The target is the inhibitor of g-type lysozyme from Escherichia coli.

Target sequence: AGKNVNVEFRKGHSSAQYSGEIKGYDYDTYTFYAKKGQKVHVSISNEGADTYLFGPGIDDSVDLSRYSPELDSHGQYSLPASGKYELRVLQTRNDARKNKTKKYNVDIQIK

Starting minibinder: MRTLKILEVERTRVEDPSGIYVIMEFEFLDLDTGERIEAYAFYSAKSLKRNKVLRLIRMLSDGDIIVAKLKREGNILVIDSIERVID

In silico complex, binder last:
């Protein structure tokens, strides 16, 4: 099983950086609280690691990769509700089936 | 229905005055016939909200095997529905 991290920001900063490693079907979870209308931007160093957002006002999940049509032209996702969100870092089904290990660095920005 | 292996999939994000959408271009191998098939899927933020099948399709990657129906749309084939993903 992957790790669970409560996201914390330094005073005066809106972003936080974490390193992690996922194997197989495990995933890492990054939890934060935010308000409706805040903008989330995520970047990740490993193209083989996917980032999906879960939380209030989201029926299933939101893809936060640079391809996602749910991001605006600045690569930001506007949060639909106030509350607790989970950002999950995982790998593709095919890579997971092959029991691959993916190391990554993730930058989480909430404004 | 066909049993299709994804040999390759490419994604293109398009931003134009009508909105933001993604084009997925698939190269499939039909595992029943041996035929190579080019097919597409399209999604936007709005269509993803309304369509659970599209939310599944966007997660597909090279090497995945699906049982799916393809539909002709003009001169291209498009994924019409997915019965299941074989893991």
């Amino acid at each position: 099983a992957g790790k669970n991290v409560n996201v914390e920001f330094r005073k005066g900063h809106s972003s936080a950086q974490y390193s992690g490693e996922i194997k197989g079907y495990d995933y890492d979870t990054y939890t934060f609280y935010a308000k409706k209308g805040q903008k989330v931007h995520v970047s990740i160093s490993n193209e083989g690691a996917d980032t999906y957002l879960f939380g209030p006002g989201i029926d299933d999940s939101v893809d936060l990769s640079r391809y996602s049509p749910e991001l605006d032209s600045h690569g930001q996702y506007s949060l639909p509700a106030s509350g607790k969100y989970e950002l999950r870092v995982l790998q593709t089904r095919n890579d997971a089936r092959k029991n691959k290990t993916k190391k990554y660095n993730v930058d989480i920005q909430i404004k | 229905m066909r049993t299709l292996k994804i040999l390759e999939v490419e994604r293109t994000r398009v931003e134009d005055p009508s909105g933001i959408y993604v084009i997925m271009e698939f190269e499939f191998l039909d595992l029943d016939t041996g035929e190579r098939i080019e097919a597409y899927a399209f999604y936007s933020a709005k269509s993803l909200k309304r369509n659970k099948v599209l939310r599944l399709i966007r997660m597909l990657s090279d090497g995945d095997i699906i049982v799916a129906k393809l539909k002709r749309e003009g001169n291209i084939l498009v994924i019409d529905s997915i019965e299941r993903v074989i893991d």

All structures and effects described here are a model's predictions, plausible but not verified by experiment.

Problem: The binder's Ser44 grazes target Pro69, its Leu48 rests against target Glu70, and its Arg55 forms a salt bridge with target Asp60. What do Ser44→Thr, Leu48→Ala and Arg55→Lys do together?

Solution: The mutant is predicted to bind far more weakly and is dropped. The model cannot place it reliably, so its contacts are unknown. Shortening Leu48 may remove useful packing, but that mutation is not tested alone.

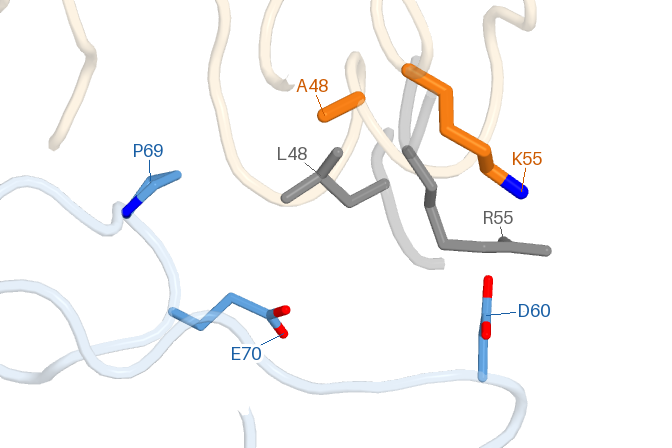
Leu48→Ala and Arg55→Lys near target Asp60, Pro69 and Glu70, with old side chains gray, new ones orange and target residues blue. These views use one predicted model apiece and draw its polar contacts as dashes; the text follows the consensus of the predictions, so the two can differ.

Problem: Arg58, in the binder's second helix, hydrogen-bonds to the backbone and side chain of target Ser61 and pairs with target Glu70. How does Arg58→Tyr fare?

Solution: This mutation is predicted to weaken binding greatly, so the starting design stays. No dependable bound structure emerges. Tyrosine has no positive charge to offer Glu70 and probably cannot reproduce arginine's hydrogen bonding.

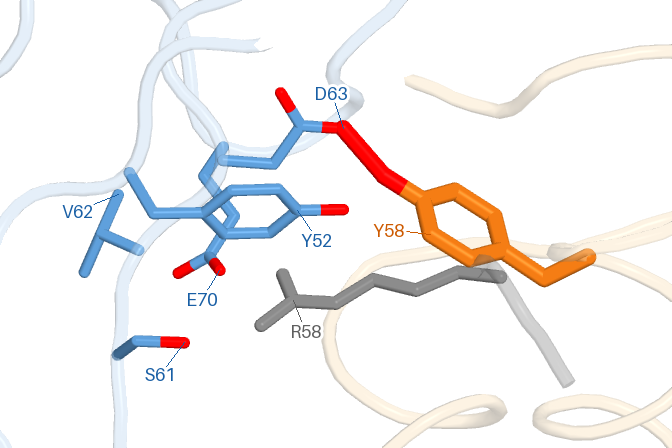
Arg58→Tyr with target Tyr52, Ser61 and Glu70.

Problem: Ala45 and Leu48, in the binder's first helix, both lean on target Glu70, the salt-bridge partner of binder Arg58. What if Ala45→Ser and Leu48→Arg accompany Arg58→Tyr?

Solution: Much weaker binding is predicted, and the mutant is discarded. Its position on the target is uncertain. Arg58→Tyr could account for the loss by itself, and an arginine at position 48 apparently does not compensate.

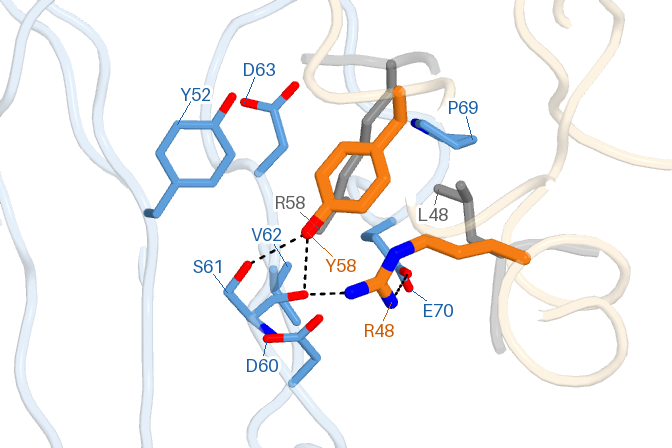
Arg58→Tyr and Leu48→Arg with target Ser61, Pro69 and Glu70.

Problem: Val22, on the binder's second strand, sits against target Pro69. What comes of Val22→Ala?

Solution: The mutant is predicted to bind far more tightly and becomes the best design so far. Alanine still touches Pro69, while binder Glu15 gains packing and a hydrogen bond with target Ser73. A smaller side chain may let this target loop settle closer to the binder's strands.

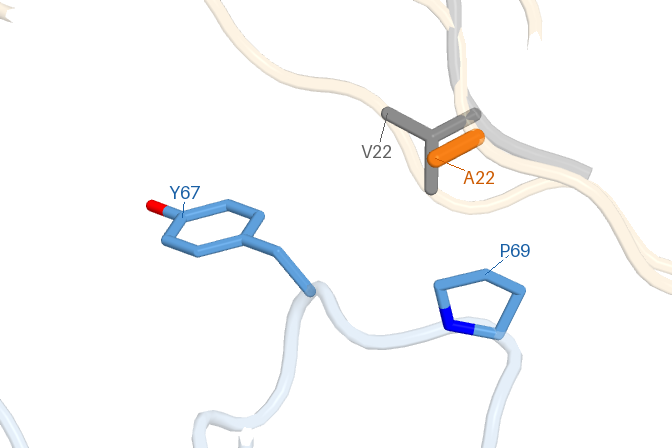
Val22→Ala beside target Tyr67 and Pro69.

Problem: Binder Arg55 pairs with target Asp60. In the binder's loops, Ser61 touches target Thr92 and Gly74 has no lasting target contact. What is the effect of Arg55→Lys, Ser61→Thr and Gly74→Ser?

Solution: Predicted binding is about the same, and none is kept. Lysine still touches Asp60 but moves the salt bridge to target Asp59. Threonine also reaches target Asn94, and binder Asp62 and Gly63 gain hydrogen bonds to target Asn94 and Arg97, respectively. Such polar contacts may only repay the cost of displacing water.

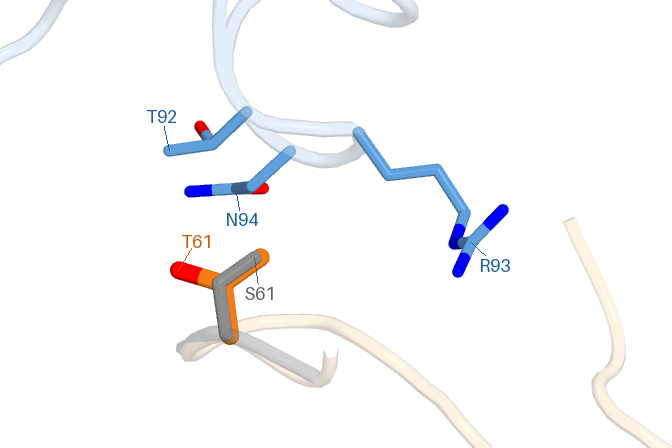
Ser61→Thr with target Thr92, Arg93 and Asn94.

Problem: Met59, in the binder's second helix, lies against target Tyr52. Does Met59→Lys make a difference?

Solution: Little change in binding is predicted, so methionine stays. Lysine keeps the Tyr52 contact, plausibly through the hydrocarbon part of its side chain. Elsewhere, binder Asp87 trades a hydrogen bond with target Tyr25 for one with target Arg97.

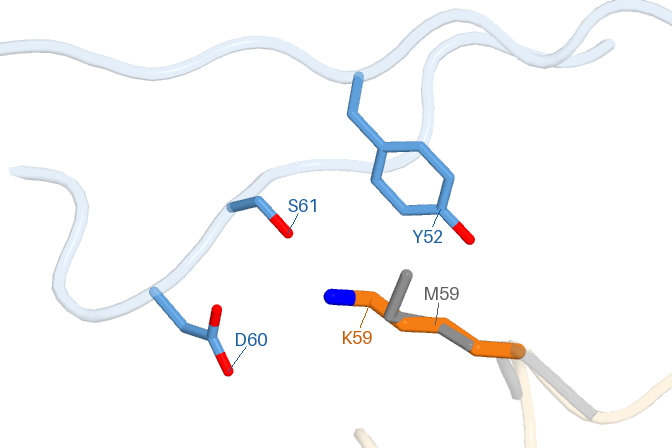
Met59→Lys near target Tyr52, Asp60 and Ser61.

Problem: On the binder's strands, Phe28 and Glu38 make no consistent target contact, and Val85 only brushes target Arg93. What follows from Phe28→Leu, Glu38→Arg and Val85→Ile?

Solution: Together they are predicted to strengthen binding, and all three join Ala22 in the best design so far. Ile85 now packs against Arg93, while Leu28 and Arg38 stay out of the interface. Isoleucine's extra carbon is a plausible cause, though indirect effects of the other two cannot be excluded.

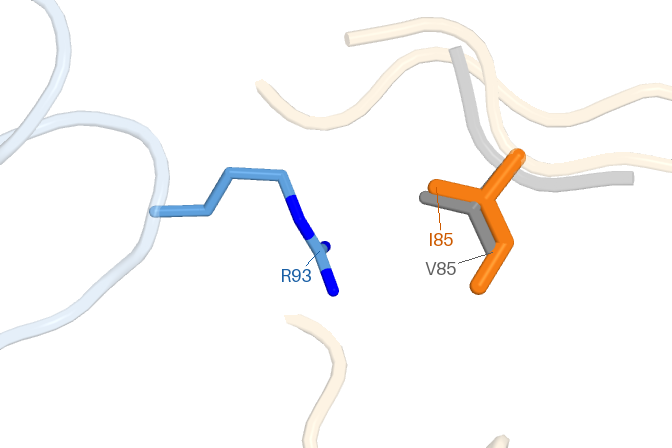
Val85→Ile beside target Arg93.

Problem: Binder Leu48 touches target Glu70, the backbone of binder Asp62 hydrogen-bonds to target Asn94, and the binder's terminal Asp87 forms a salt bridge with target Arg97. How do Leu48→His, Asp62→Gln and Asp87→Trp play out?

Solution: The mutant is predicted to bind much more weakly and is set aside. The model finds no convincing way to seat it. Losing the charge opposite Arg97 or the leucine against Glu70 could be responsible, but the effects cannot be separated.

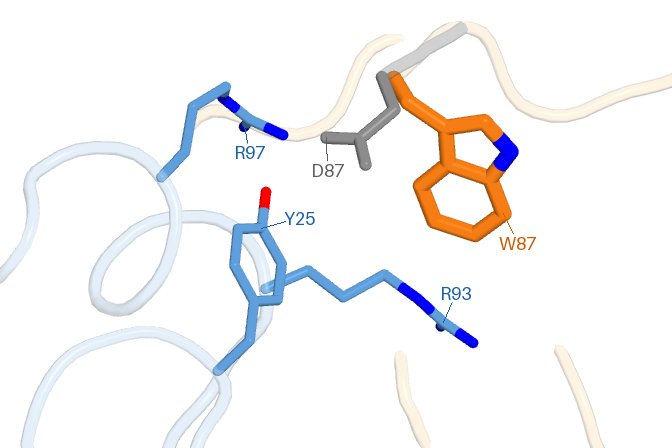
Asp87→Trp with target Tyr25, Arg93 and Arg97.

Problem: Tyr21, on the binder's second strand, only skims target Pro69. What does the larger ring of Tyr21→Trp do?

Solution: Binding is predicted to stay level, and tyrosine is retained. Tryptophan hardly reaches Pro69 either, suggesting that the added bulk lies mostly outside the interface.

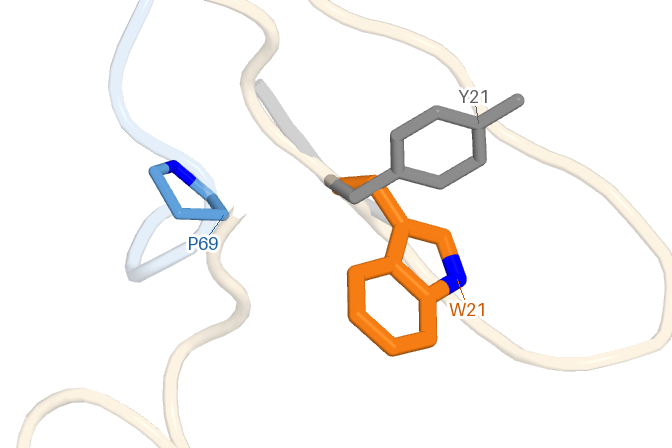
Tyr21→Trp near target Pro69.

Problem: On the binder's first two strands, Arg11 lies against target Tyr67 and Ile20 against target Pro69. What happens with Arg11→Leu and Ile20→Leu?

Solution: The pair is predicted to weaken binding sharply and is not carried forward. Both leucines keep those partners, but binder Glu15 loses its hold on target Ser73, while binder Asp64 gains a salt bridge with target Arg97. The new shapes may fit the Pro69 loop less well, though either mutation could be to blame.

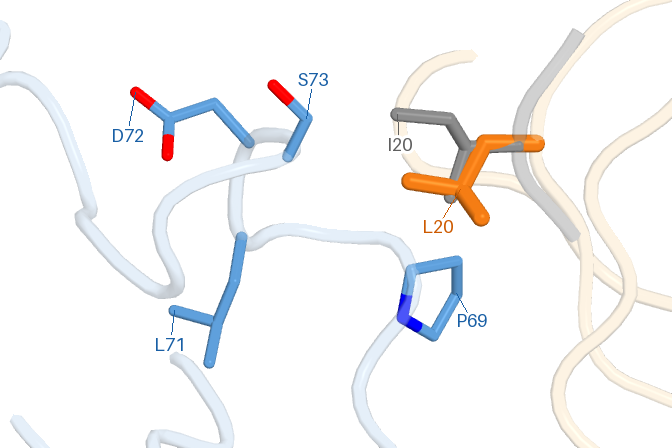
Ile20→Leu with target Pro69, Leu71, Asp72 and Ser73.

Problem: Binder Tyr21 has only a glancing contact with target Pro69. How does a flexible side chain, Tyr21→Met, compare?

Solution: The prediction is for essentially unchanged binding, so Tyr21 remains. Methionine makes just as little contact with Pro69. Taken with the tryptophan mutant, this suggests a tolerant position at the edge of the interface.

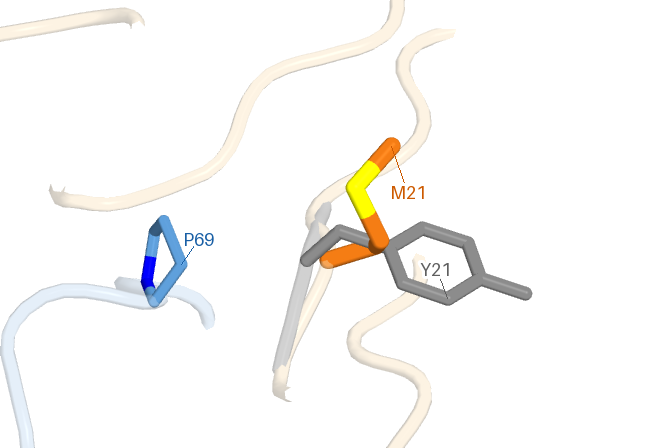
Tyr21→Met near target Pro69.

Problem: Neither Leu7 nor Glu27, both on binder strands, touches the target consistently. Do Leu7→Ile and Glu27→Asp matter?

Solution: Predicted binding hardly moves, and neither is adopted. Both new residues remain out of contact, so these conservative swaps probably leave the binding surface much as it is.

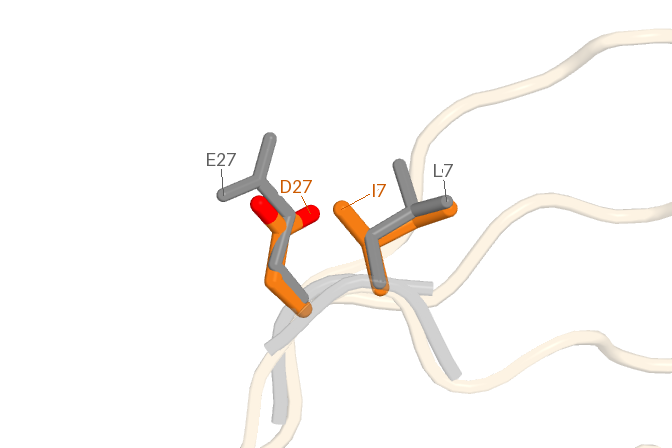
Leu7→Ile and Glu27→Asp, with no target residue near enough to draw.

Problem: Binder Asp62 hydrogen-bonds through its backbone to target Asn94, and neighboring Gly63 lightly touches target Asn94 and Arg97. What do Asp62→Tyr and Gly63→Leu bring?

Solution: The mutant is predicted to bind about as tightly as the best design so far, which stands. Leu63 packs against Asn94, but Tyr62 lacks the hydrogen bond and merely grazes that residue. The gain and loss may cancel.

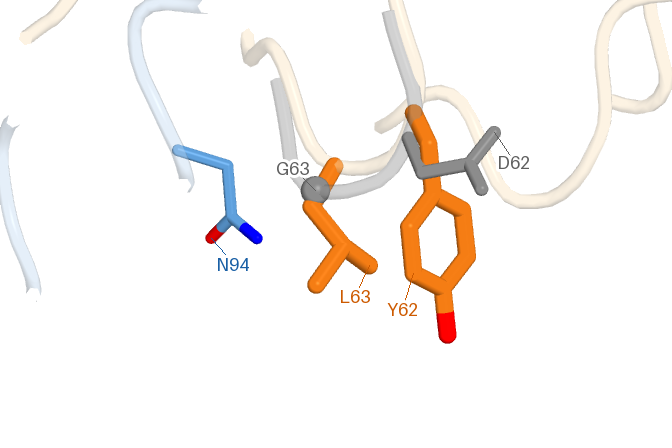
Gly63→Leu and Asp62→Tyr beside target Asn94.

Problem: Binder Ile20 rests on target Pro69, and binder Arg55 makes its salt bridge with target Asp60. Where do Ile20→Thr and Arg55→Tyr lead?

Solution: Tighter binding is predicted, and both mutations enter the best design so far. Thr20 keeps the Pro69 contact. Tyr55 lies against target Asp59 and Asp60 and hydrogen-bonds to Asp59. Binder Lys52 also gains a salt bridge with Asp59, and binder Arg58 now touches target Tyr52. This broader set of contacts may outweigh the lost salt bridge, although neither mutation is tested alone.

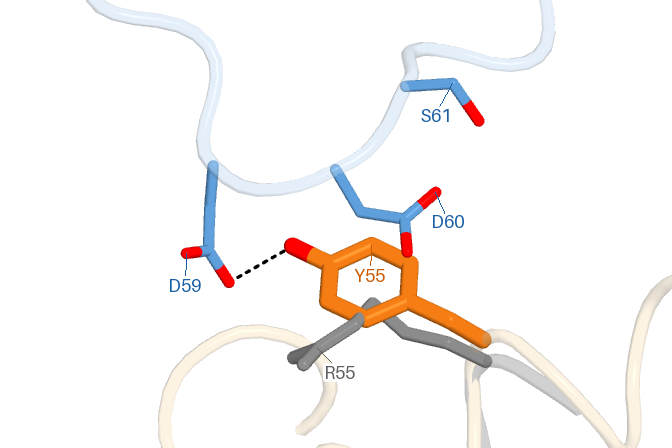
Arg55→Tyr with target Asp59, Asp60 and Ser61.

Problem: Binder Ala22 sits against target Pro69, and binder Ser61 against target Thr92. What results from Ala22→Tyr and Ser61→Thr?

Solution: These mutations are predicted to weaken binding greatly and are rejected. Tyr22 touches target Tyr67 and Pro69, but the binder shifts. Its Arg13 loses Tyr67 and the hydrogen bonds to the backbone of target Ser68 and Asp72, and its Thr61 has no stable contact. Since Ser61→Thr is tolerated in an earlier mutant, the likelier cause is the bulky tyrosine crowding the target loop.

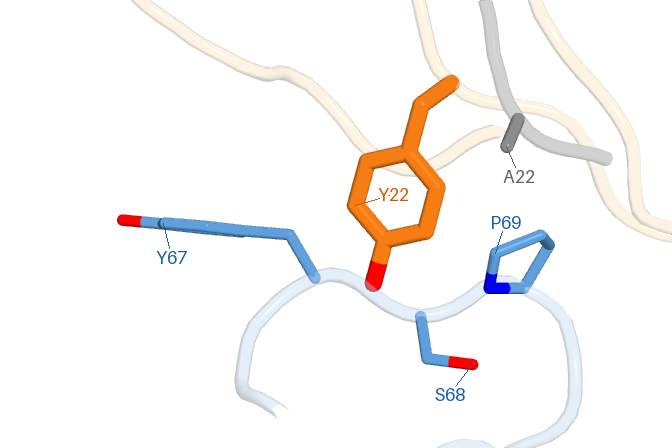
Ala22→Tyr with target Tyr67, Ser68 and Pro69.

The best design overall carries Ile20→Thr, Val22→Ala, Phe28→Leu, Glu38→Arg, Arg55→Tyr and Val85→Ile. It is predicted to bind far more tightly than the starting design, with a confidently modelled interface.

Final sequence: MRTLKILEVERTRVEDPSGTYAIMEFELLDLDTGERIRAYAFYSAKSLKRNKVLYLIRMLSDGDIIVAKLKREGNILVIDSIERIID

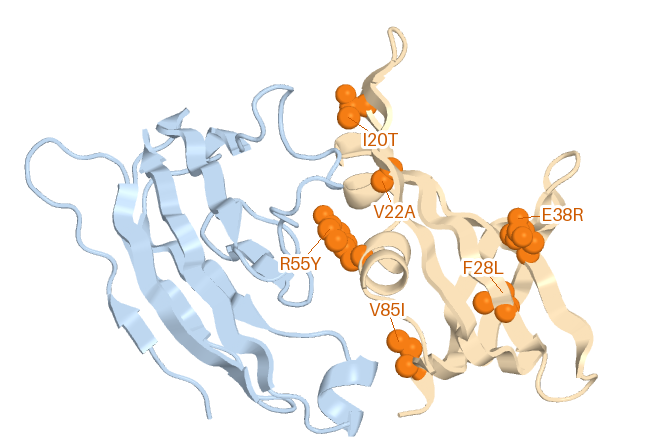
The whole final complex, with the target pale blue, the binder pale orange and side chains that differ from the start as orange spheres.

The predictions favor a binder that fits closely against the target loop from Tyr67 to Ser73. That means a small side chain at binder position 22, where alanine gives the only gain traced to a single mutation. Around it, binder Thr20 and Tyr43 meet target Pro69, while binder Arg11 and Arg13 lie against target Tyr67, with Arg13 also holding the loop's backbone.

They also favor arginine at binder position 58, linking target Ser61 and Glu70. With less certainty about each residue's share, they favor binder Leu48 against target Glu70, and binder Lys52 and Tyr55 at the acidic patch of target Asp59 and Asp60. The basic patch of target Arg93 and Arg97 appears to suit acidic side chains at binder positions 64 and 87, with isoleucine at 85.

The changes to avoid, on these predictions, are tyrosine at binder position 58, bulk at 22, and leucines at 11 and 20 together. Replacing binder Leu48 or Asp87 looks risky, though both are changed only in combinations. The substitutions tried at binder positions 21 and 59 make little predicted difference.